Reshaping a minibinder against an anti-sigma factor antagonist

The binder covers a mostly helical surface of an anti-sigma factor antagonist from an Armatimonadota bacterium. Leucine, isoleucine and valine make this patch largely nonpolar, glycines leave room for incoming side chains, and a few charged residues accompany them. The binder has 64 residues and docks through its second and third helices and the loop between them.

Target sequence: MNFSVETYRLENGMPVVKLGGEVDVYTTPKMKEQLASLIESGSQRIAVDLSEVNYFDSTALGALIGALRRVKEQEGSILVIGAQPRVRRVFEVTGLDGVFEMYESADQVSKL

Starting binder: MNLFFFFLSKEERKQYKIKQLRKKFQKQVKDFLEDLGKGDDKEFKKFEKALEKYLKGFEEILKE

Predicted starting complex, target first:
Amino acid sequence: MNFSVETYRLENGMPVVKLGGEVDVYTTPKMKEQLASLIESGSQRIAVDLSEVNYFDSTALGALIGALRRVKEQEGSILVIGAQPRVRRVFEVTGLDGVFEMYESADQVSKL
Amino acid sequence: MNLFFFFLSKEERKQYKIKQLRKKFQKQVKDFLEDLGKGDDKEFKKFEKALEKYLKGFEEILKE
Repeated sequence: MNFSVETYRLENGMPVVKLGGEVDVYTTPKMKEQLASLIESGSQRIAVDLSEVNYFDSTALGALIGALRRVKEQEGSILVIGAQPRVRRVFEVTGLDGVFEMYESADQVSKL
Repeated sequence: MNLFFFFLSKEERKQYKIKQLRKKFQKQVKDFLEDLGKGDDKEFKKFEKALEKYLKGFEEILKE
């Protein structure tokens, strides 16, 4: 599966960065670019959709934490959507499932 | 180190080690997120190395 990134907004106005494929040292910069753009434009709550991601390593996780740090300066948060079992395990073993708001689907987040 | 550590089973020792490793890492997460050093590349790379060290240590404990 080729890496992909798509940014859109839910009906409640929340931006979503949807990723697909492998998020690693080569592709993480594209994720960071989208997150940085949203943060700089004033977004406080940003959803990251991992439902089509089959590989998510420490480089990707570190970048996500860095983005979280930036939004928390504005009392914001990063929500994680649809992490598959293997990817969700990375959040669980690091305890970061308690730091990021984890949801199974975009539908759940659109009702916030 | 807790005195009773040496009386624990192999699995109990693993769980204790994991709990201590996670506690240390969670403090590093909290400190990084609350640090007012704001976007310093050195602090970010330092945290990224801490994350890699944690994940490697976690895997090594599971293999014991």

All structures and binding effects here are computed predictions, not experimental results. Each variant is compared with the reference, the best design so far, and its swaps carry forward only if it becomes the new reference. Residues belong to the binder unless marked as the target's.

What happens with Q26M, F32V and F58R? In helix 2, Q26 hydrogen-bonds to the backbone of target T94 and touches target G95, while F32 rests on target I65 and R69. F58, in helix 3, meets target V93.

Prediction: The modelled interface holds level, and the reference stays. M26 loses the hydrogen bond, V32 trades its packing for a backbone bond to target R69, and R58 still meets target V93 but nears the like-charged target R89. New contacts, including a hydrogen bond from E52 to target S58, may compensate.

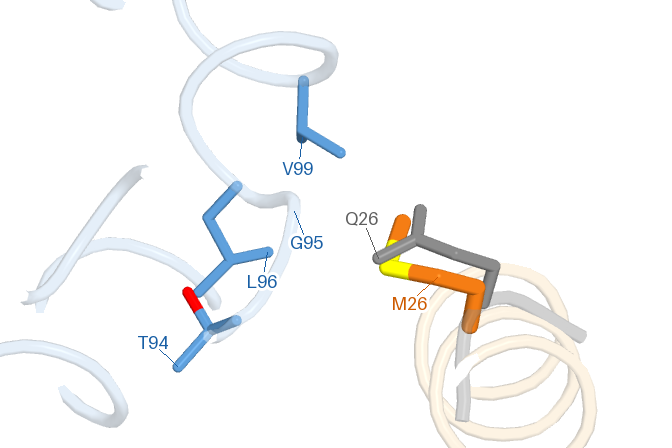
Q26M beside target T94, G95, L96 and V99, with the old side chain gray, the new one orange and the target's residues blue. Here and below, any dashes link polar atoms that lie close in one sampled model; some don't hold up in repeat predictions, and the text doesn't count them.

How does L8M fare, at a loop position without steady target contact?

Prediction: It is predicted to be harmless, and is not kept. M8 also stays off the target, which probably explains the tolerance, although F32 picks up target G66.

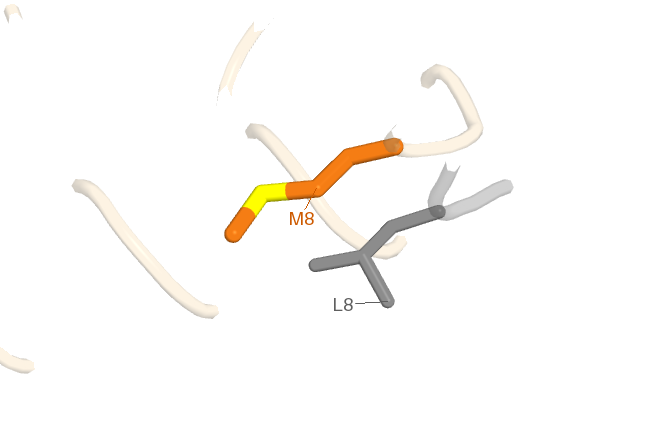
L8M, with no target residue near enough to draw.

What follows from L3P, R22F and E48S? R22, in helix 2, hydrogen-bonds to the backbone of target E92 and V93. L3 in helix 1 and E48 in helix 3 have no lasting contacts.

Prediction: This variant is less likely to bind, by the model, and cannot be placed reliably. Phenylalanine cannot replace arginine's hydrogen bonds, and proline may disturb helix 1, but their effects are not separated.

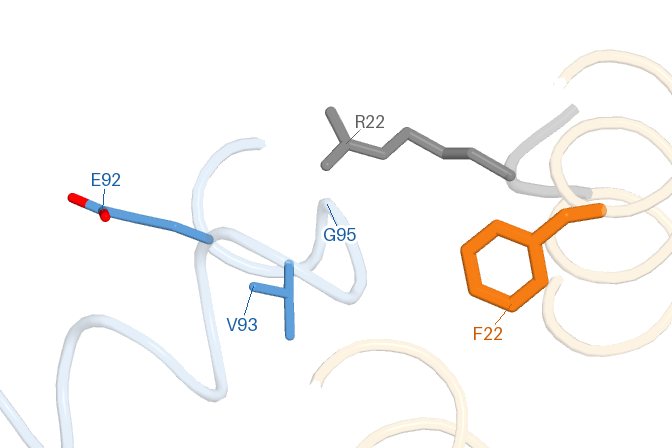
R22F overlaid on the reference pose, near target E92, V93 and G95.

And R22N, G37D and F47Y? R22 makes those same backbone bonds, loop residue G37 grazes target R69, and F47 in helix 3 lies against target I65.

Prediction: The modelled interface deteriorates, leaving the docking uncertain. Tyrosine's hydroxyl may suit the nonpolar contact poorly, though either other swap could be responsible.

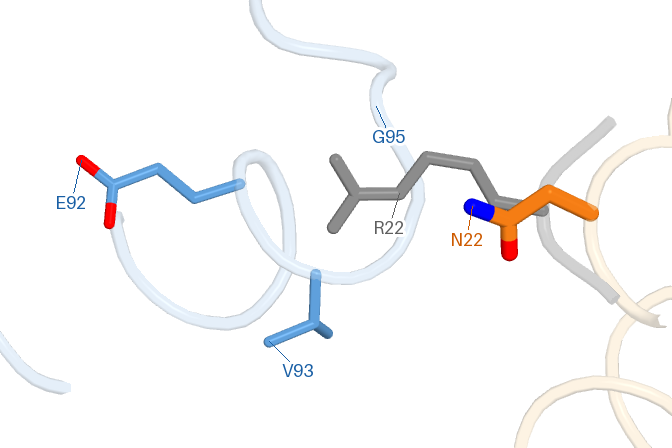
R22N overlaid on the reference pose, near target E92, V93 and G95.

What does L33Y do alone? This helix 2 leucine sits against target L68 and R69.

Prediction: The swap is predicted to be harmful, and no dependable pose emerges. A longer, rigid ring with a polar tip probably fits badly in leucine's space.

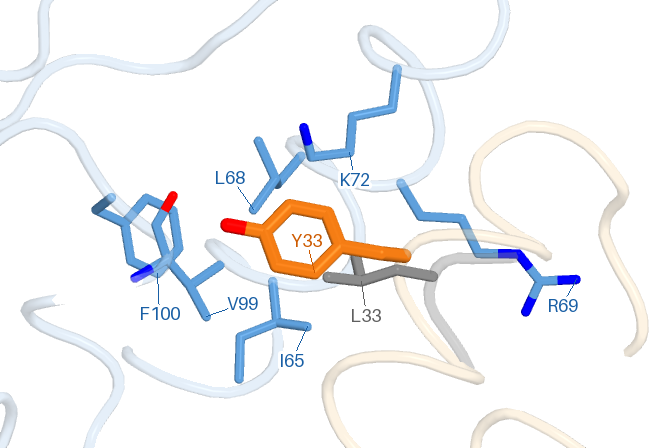
L33Y overlaid on the reference pose, among target I65, L68, R69, K72, V99 and F100.

How do R22A, F32I and E48D compare? R22 bonds to the backbone of target E92 and V93, F32 covers target I65 and R69, and E48 has no steady partner.

Prediction: Binding is about as likely as before, by the model, so the reference stands. The binder shifts: A22 and I18 touch target V93, I32 loses contact, and L33 moves onto target L96. Repositioning seems to make up for the missing arginine and ring.

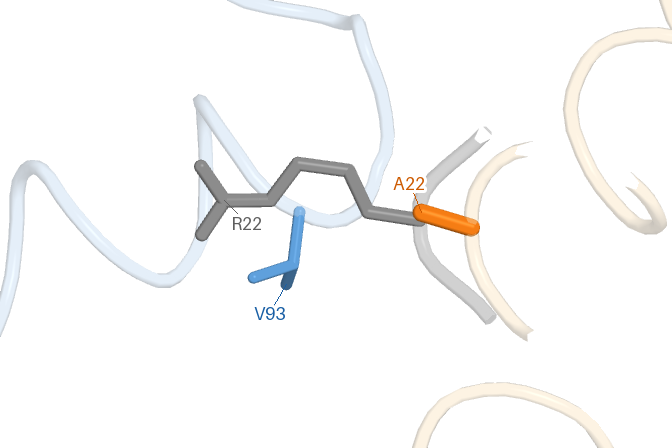
R22A near target V93, with the old binder laid onto the new pose.

What about Q26N, E48V and L51W? Q26 bonds to the backbone of target T94 and touches target G95, E48 lacks steady contact, and L51 in helix 3 meets target S58 and L61.

Prediction: The combination is predicted to be harmful, with no trustworthy placement. Tryptophan may crowd the leucine's site, or the shorter asparagine may fit poorly.

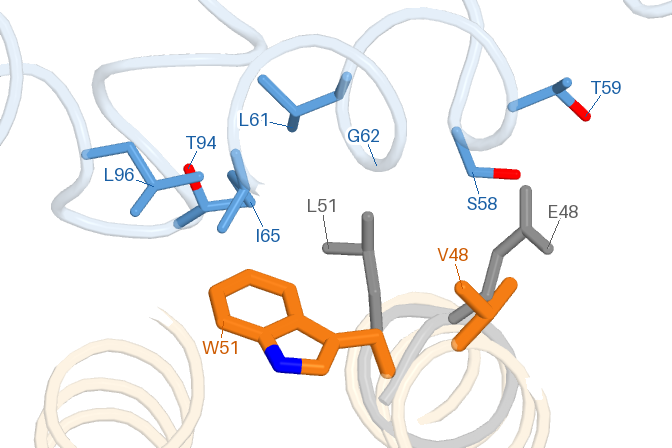
L51W and E48V overlaid on the reference pose, near target S58, L61, I65 and T94.

What is the effect of F25T, where a helix 2 ring leans on target T94?

Prediction: The modelled interface improves, and this becomes the reference. T25 only brushes target T94, but R22 now lies against target T94 and G95, and Q26 moves its hydrogen bond to the backbone of target G95. The smaller side chain may let its neighbours settle, outweighing losses that include D35's salt bridge to target R69.

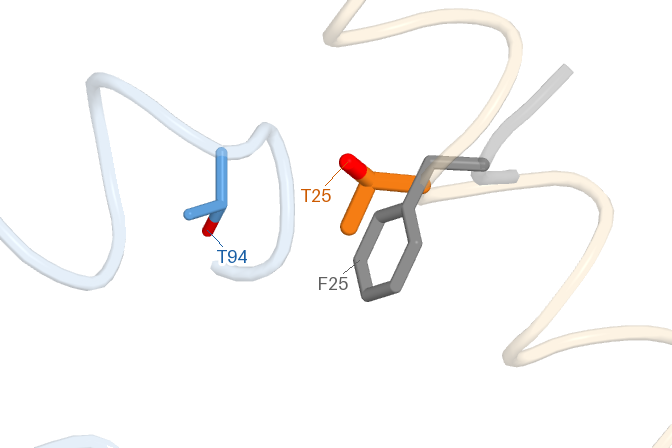
F25T beside target T94.

How do L8M, E52A and K63N perform? E52, in helix 3, touches target S58, while L8 and the helix 3 residue K63 make no steady contact.

Prediction: By the model, the variant is more likely to bind, and all three swaps carry forward. A52 scarcely reaches target S58, and F44 loses target G66. These contacts do not explain the gain.

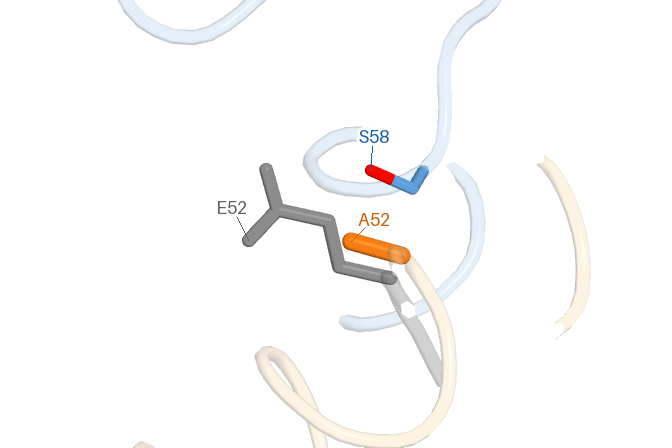
E52A beside target S58.

What comes of R22Y, K27V and F58Y? R22 now bonds to the backbone of target V93 and rests on target T94 and G95. K27 in helix 2 has no steady partner, and F58 covers target V93 and T94.

Prediction: The modelled interface deteriorates sharply. In a shifted pose, Y22 and V27 lack steady contacts, Y58 retains only target V93, and Q26 loses its bond to target G95. Losing both backbone bonds may loosen this end of the interface.

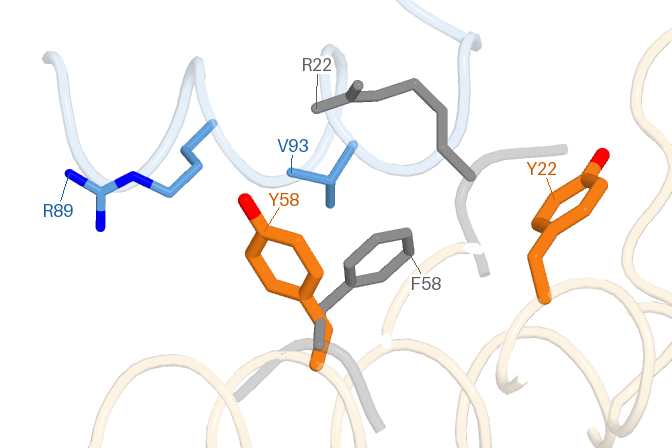
R22Y and F58Y near target R89 and V93, with the old binder laid onto the new pose.

What comes of R22Y, T25F and G37V? R22 holds target V93, T94 and G95, while T25 grazes target T94 and G37 grazes target E73.

Prediction: The set is predicted to be helpful and becomes the reference. The pose shifts, Y22 and F25 both rest on target T94, and V37 lies against target K72 and E73. L33 gains target L96, and L36 gains target L68 and a backbone bond to target R69. Broader nonpolar packing plausibly outweighs contacts lost by Q26 and V29. Since R22Y also appears in the previous variant, its value may depend on its neighbours.

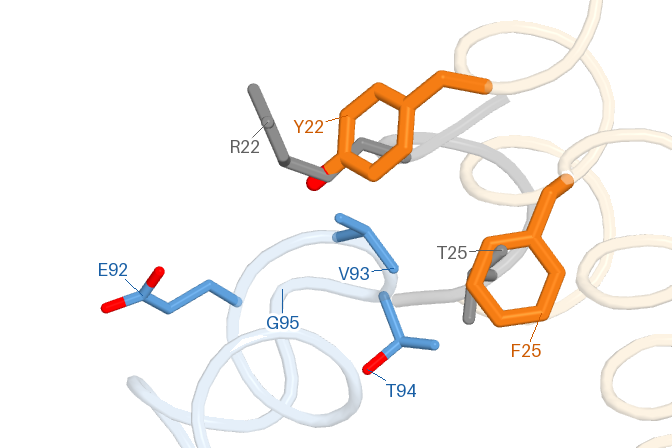
R22Y and T25F near target E92, V93, T94 and G95.

Where do I18K, D31E and G39V lead? I18 and D31 in helix 2 make no steady contact, whereas loop residue G39 bonds through its backbone to target R69.

Prediction: Binding becomes much less likely, by the model, and the pose is unresolved. The loop may need a backbone shape that glycine adopts more easily than valine, though that swap is not isolated.

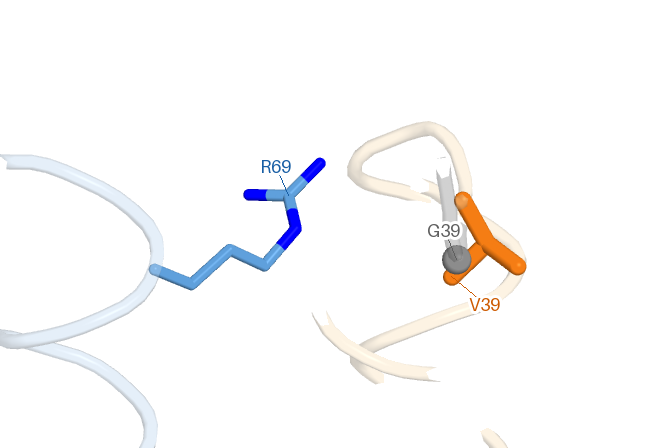
G39V beside target R69.

How does G57E fare, at a helix 3 position without steady target contact?

Prediction: It is predicted to be very harmful. E57 makes no steady contact either, yet L33 loses target L96 and L51 loses target S58. The effect looks indirect: a larger, charged side chain may disturb how the binder's helices fit together.

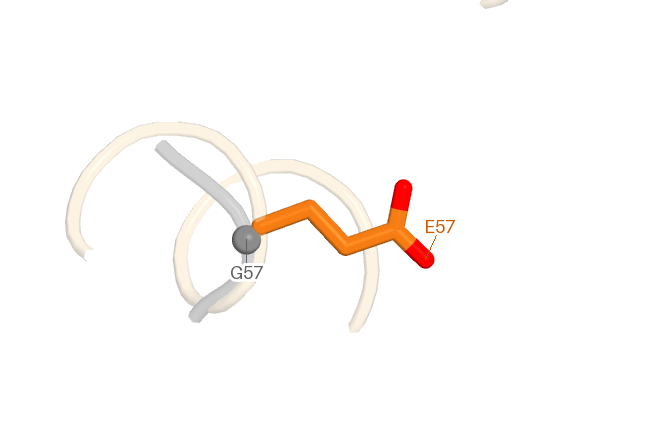
G57E, with no target residue near enough to draw.

What if Y22R, V37G and A52E restore three starting residues? Y22 rests on target T94, V37 meets target K72 and E73, and A52 brushes target S58.

Prediction: The modelled interface deteriorates greatly. R22 bonds to the backbone of target E92, but G37 and E52 make only glancing contacts, and L36 loses target L68 and its backbone bond to target R69. A looser loop is a plausible cause, though no swap can be singled out.

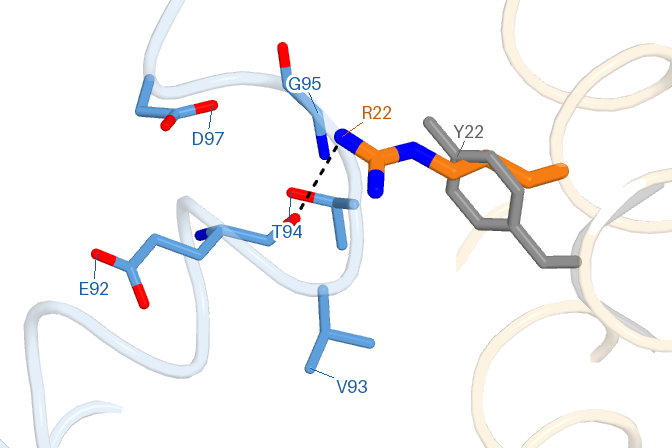
Y22R near target E92, V93, T94, G95 and D97.

What do D40L, L51Q and Y54V bring? Loop residue D40 bonds through its backbone to target R69, and L51 touches target S58, L61 and T94. Y54, in helix 3, covers target V93 and T94 and bonds to the former's backbone.

Prediction: The variant is far less likely to bind, by the model, with no convincing docked arrangement. Glutamine puts a polar group into a packing site, and valine lacks tyrosine's reach and hydroxyl. Either could contribute, as could the altered loop.

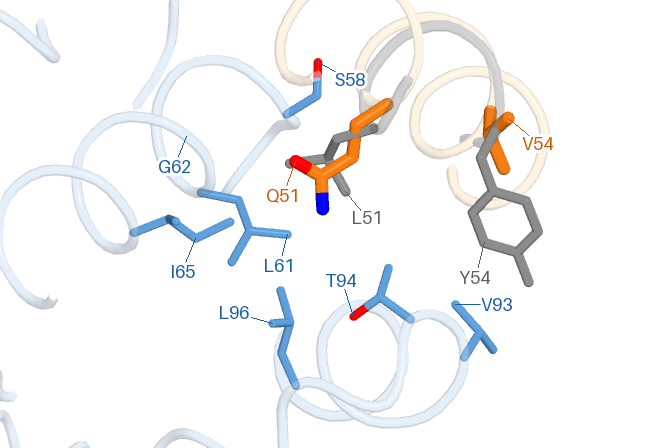
L51Q and Y54V near target S58, L61, V93 and T94.

How about L33W, F44Q and L62Y? L33 touches target L96. In helix 3, F44 spans target I65, G66 and R69, and L62 grazes target R89.

Prediction: Together they are predicted to be strongly harmful, and the binder finds no reliable position. Tryptophan may be too bulky at 33, as tyrosine seems to be, while glutamine probably covers the target helix less well than a flat ring.

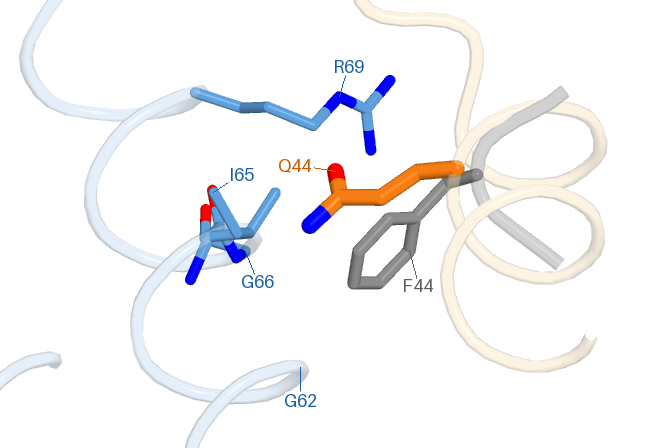
F44Q overlaid on the reference pose, near target G62, I65, G66 and R69.

What results from Q26E, F44M and L55S? Q26 bonds to the backbone of target T94, F44 spans target I65, G66 and R69, and L55 in helix 3 meets target S58 and T94.

Prediction: The modelled interface deteriorates severely, and the placement is uncertain. Glutamate adds a charge and removes a hydrogen-bond donor, methionine lacks the ring, and serine offers little nonpolar surface. Any of these may matter.

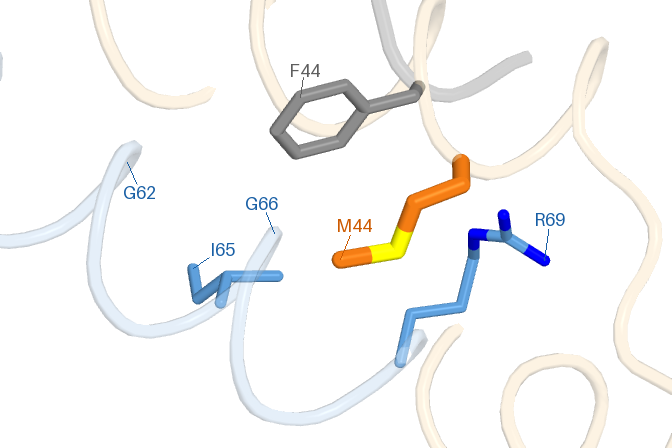
F44M near target G62, I65, G66 and R69.

The best design overall is the reference produced by R22Y, T25F and G37V. It differs from the start by L8M, R22Y, G37V, E52A and K63N, with phenylalanine back at 25. By the model it is far more likely to bind than the start, and its interface is predicted with confidence.

Final binder: MNLFFFFMSKEERKQYKIKQLYKKFQKQVKDFLEDLVKGDDKEFKKFEKALAKYLKGFEEILNE

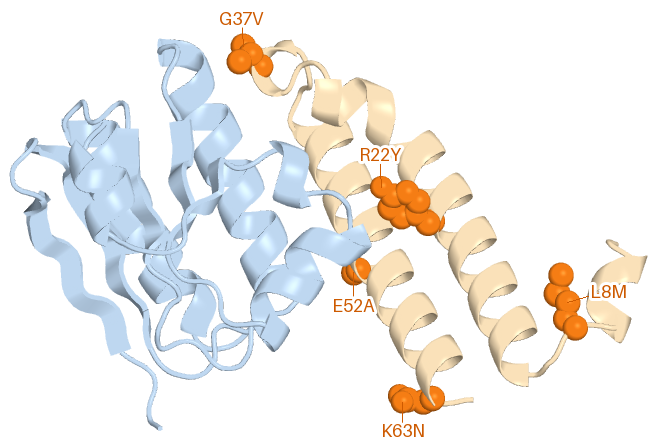
The final complex, with the target pale blue, the binder pale orange and side chains that differ from the start as orange spheres.

The predictions favor broad nonpolar coverage of this target. Aromatic Y22, F25, Y54 and F58 gather around target V93 and T94, where Q26 and Y54 supply hydrogen bonds to the backbone. F32, F44 and F47 cover target I65, leucines 51 and 55 lie across target S58 and T94, and L33 meets target L96. In the loop, nonpolar L36 and V37 extend coverage toward target L68, K72 and E73, while the backbones of L36, G39 and D40 hold target R69.

Positions 22, 25, 26, 32 and 58 accept alternatives in some settings. The clearest things to avoid are tyrosine at 33 and glutamate at 57, each tested alone. With less certainty, because the swaps come in groups, the predictions also favor keeping glycine at 39, rings at 44 and 54, and leucines at 51 and 55.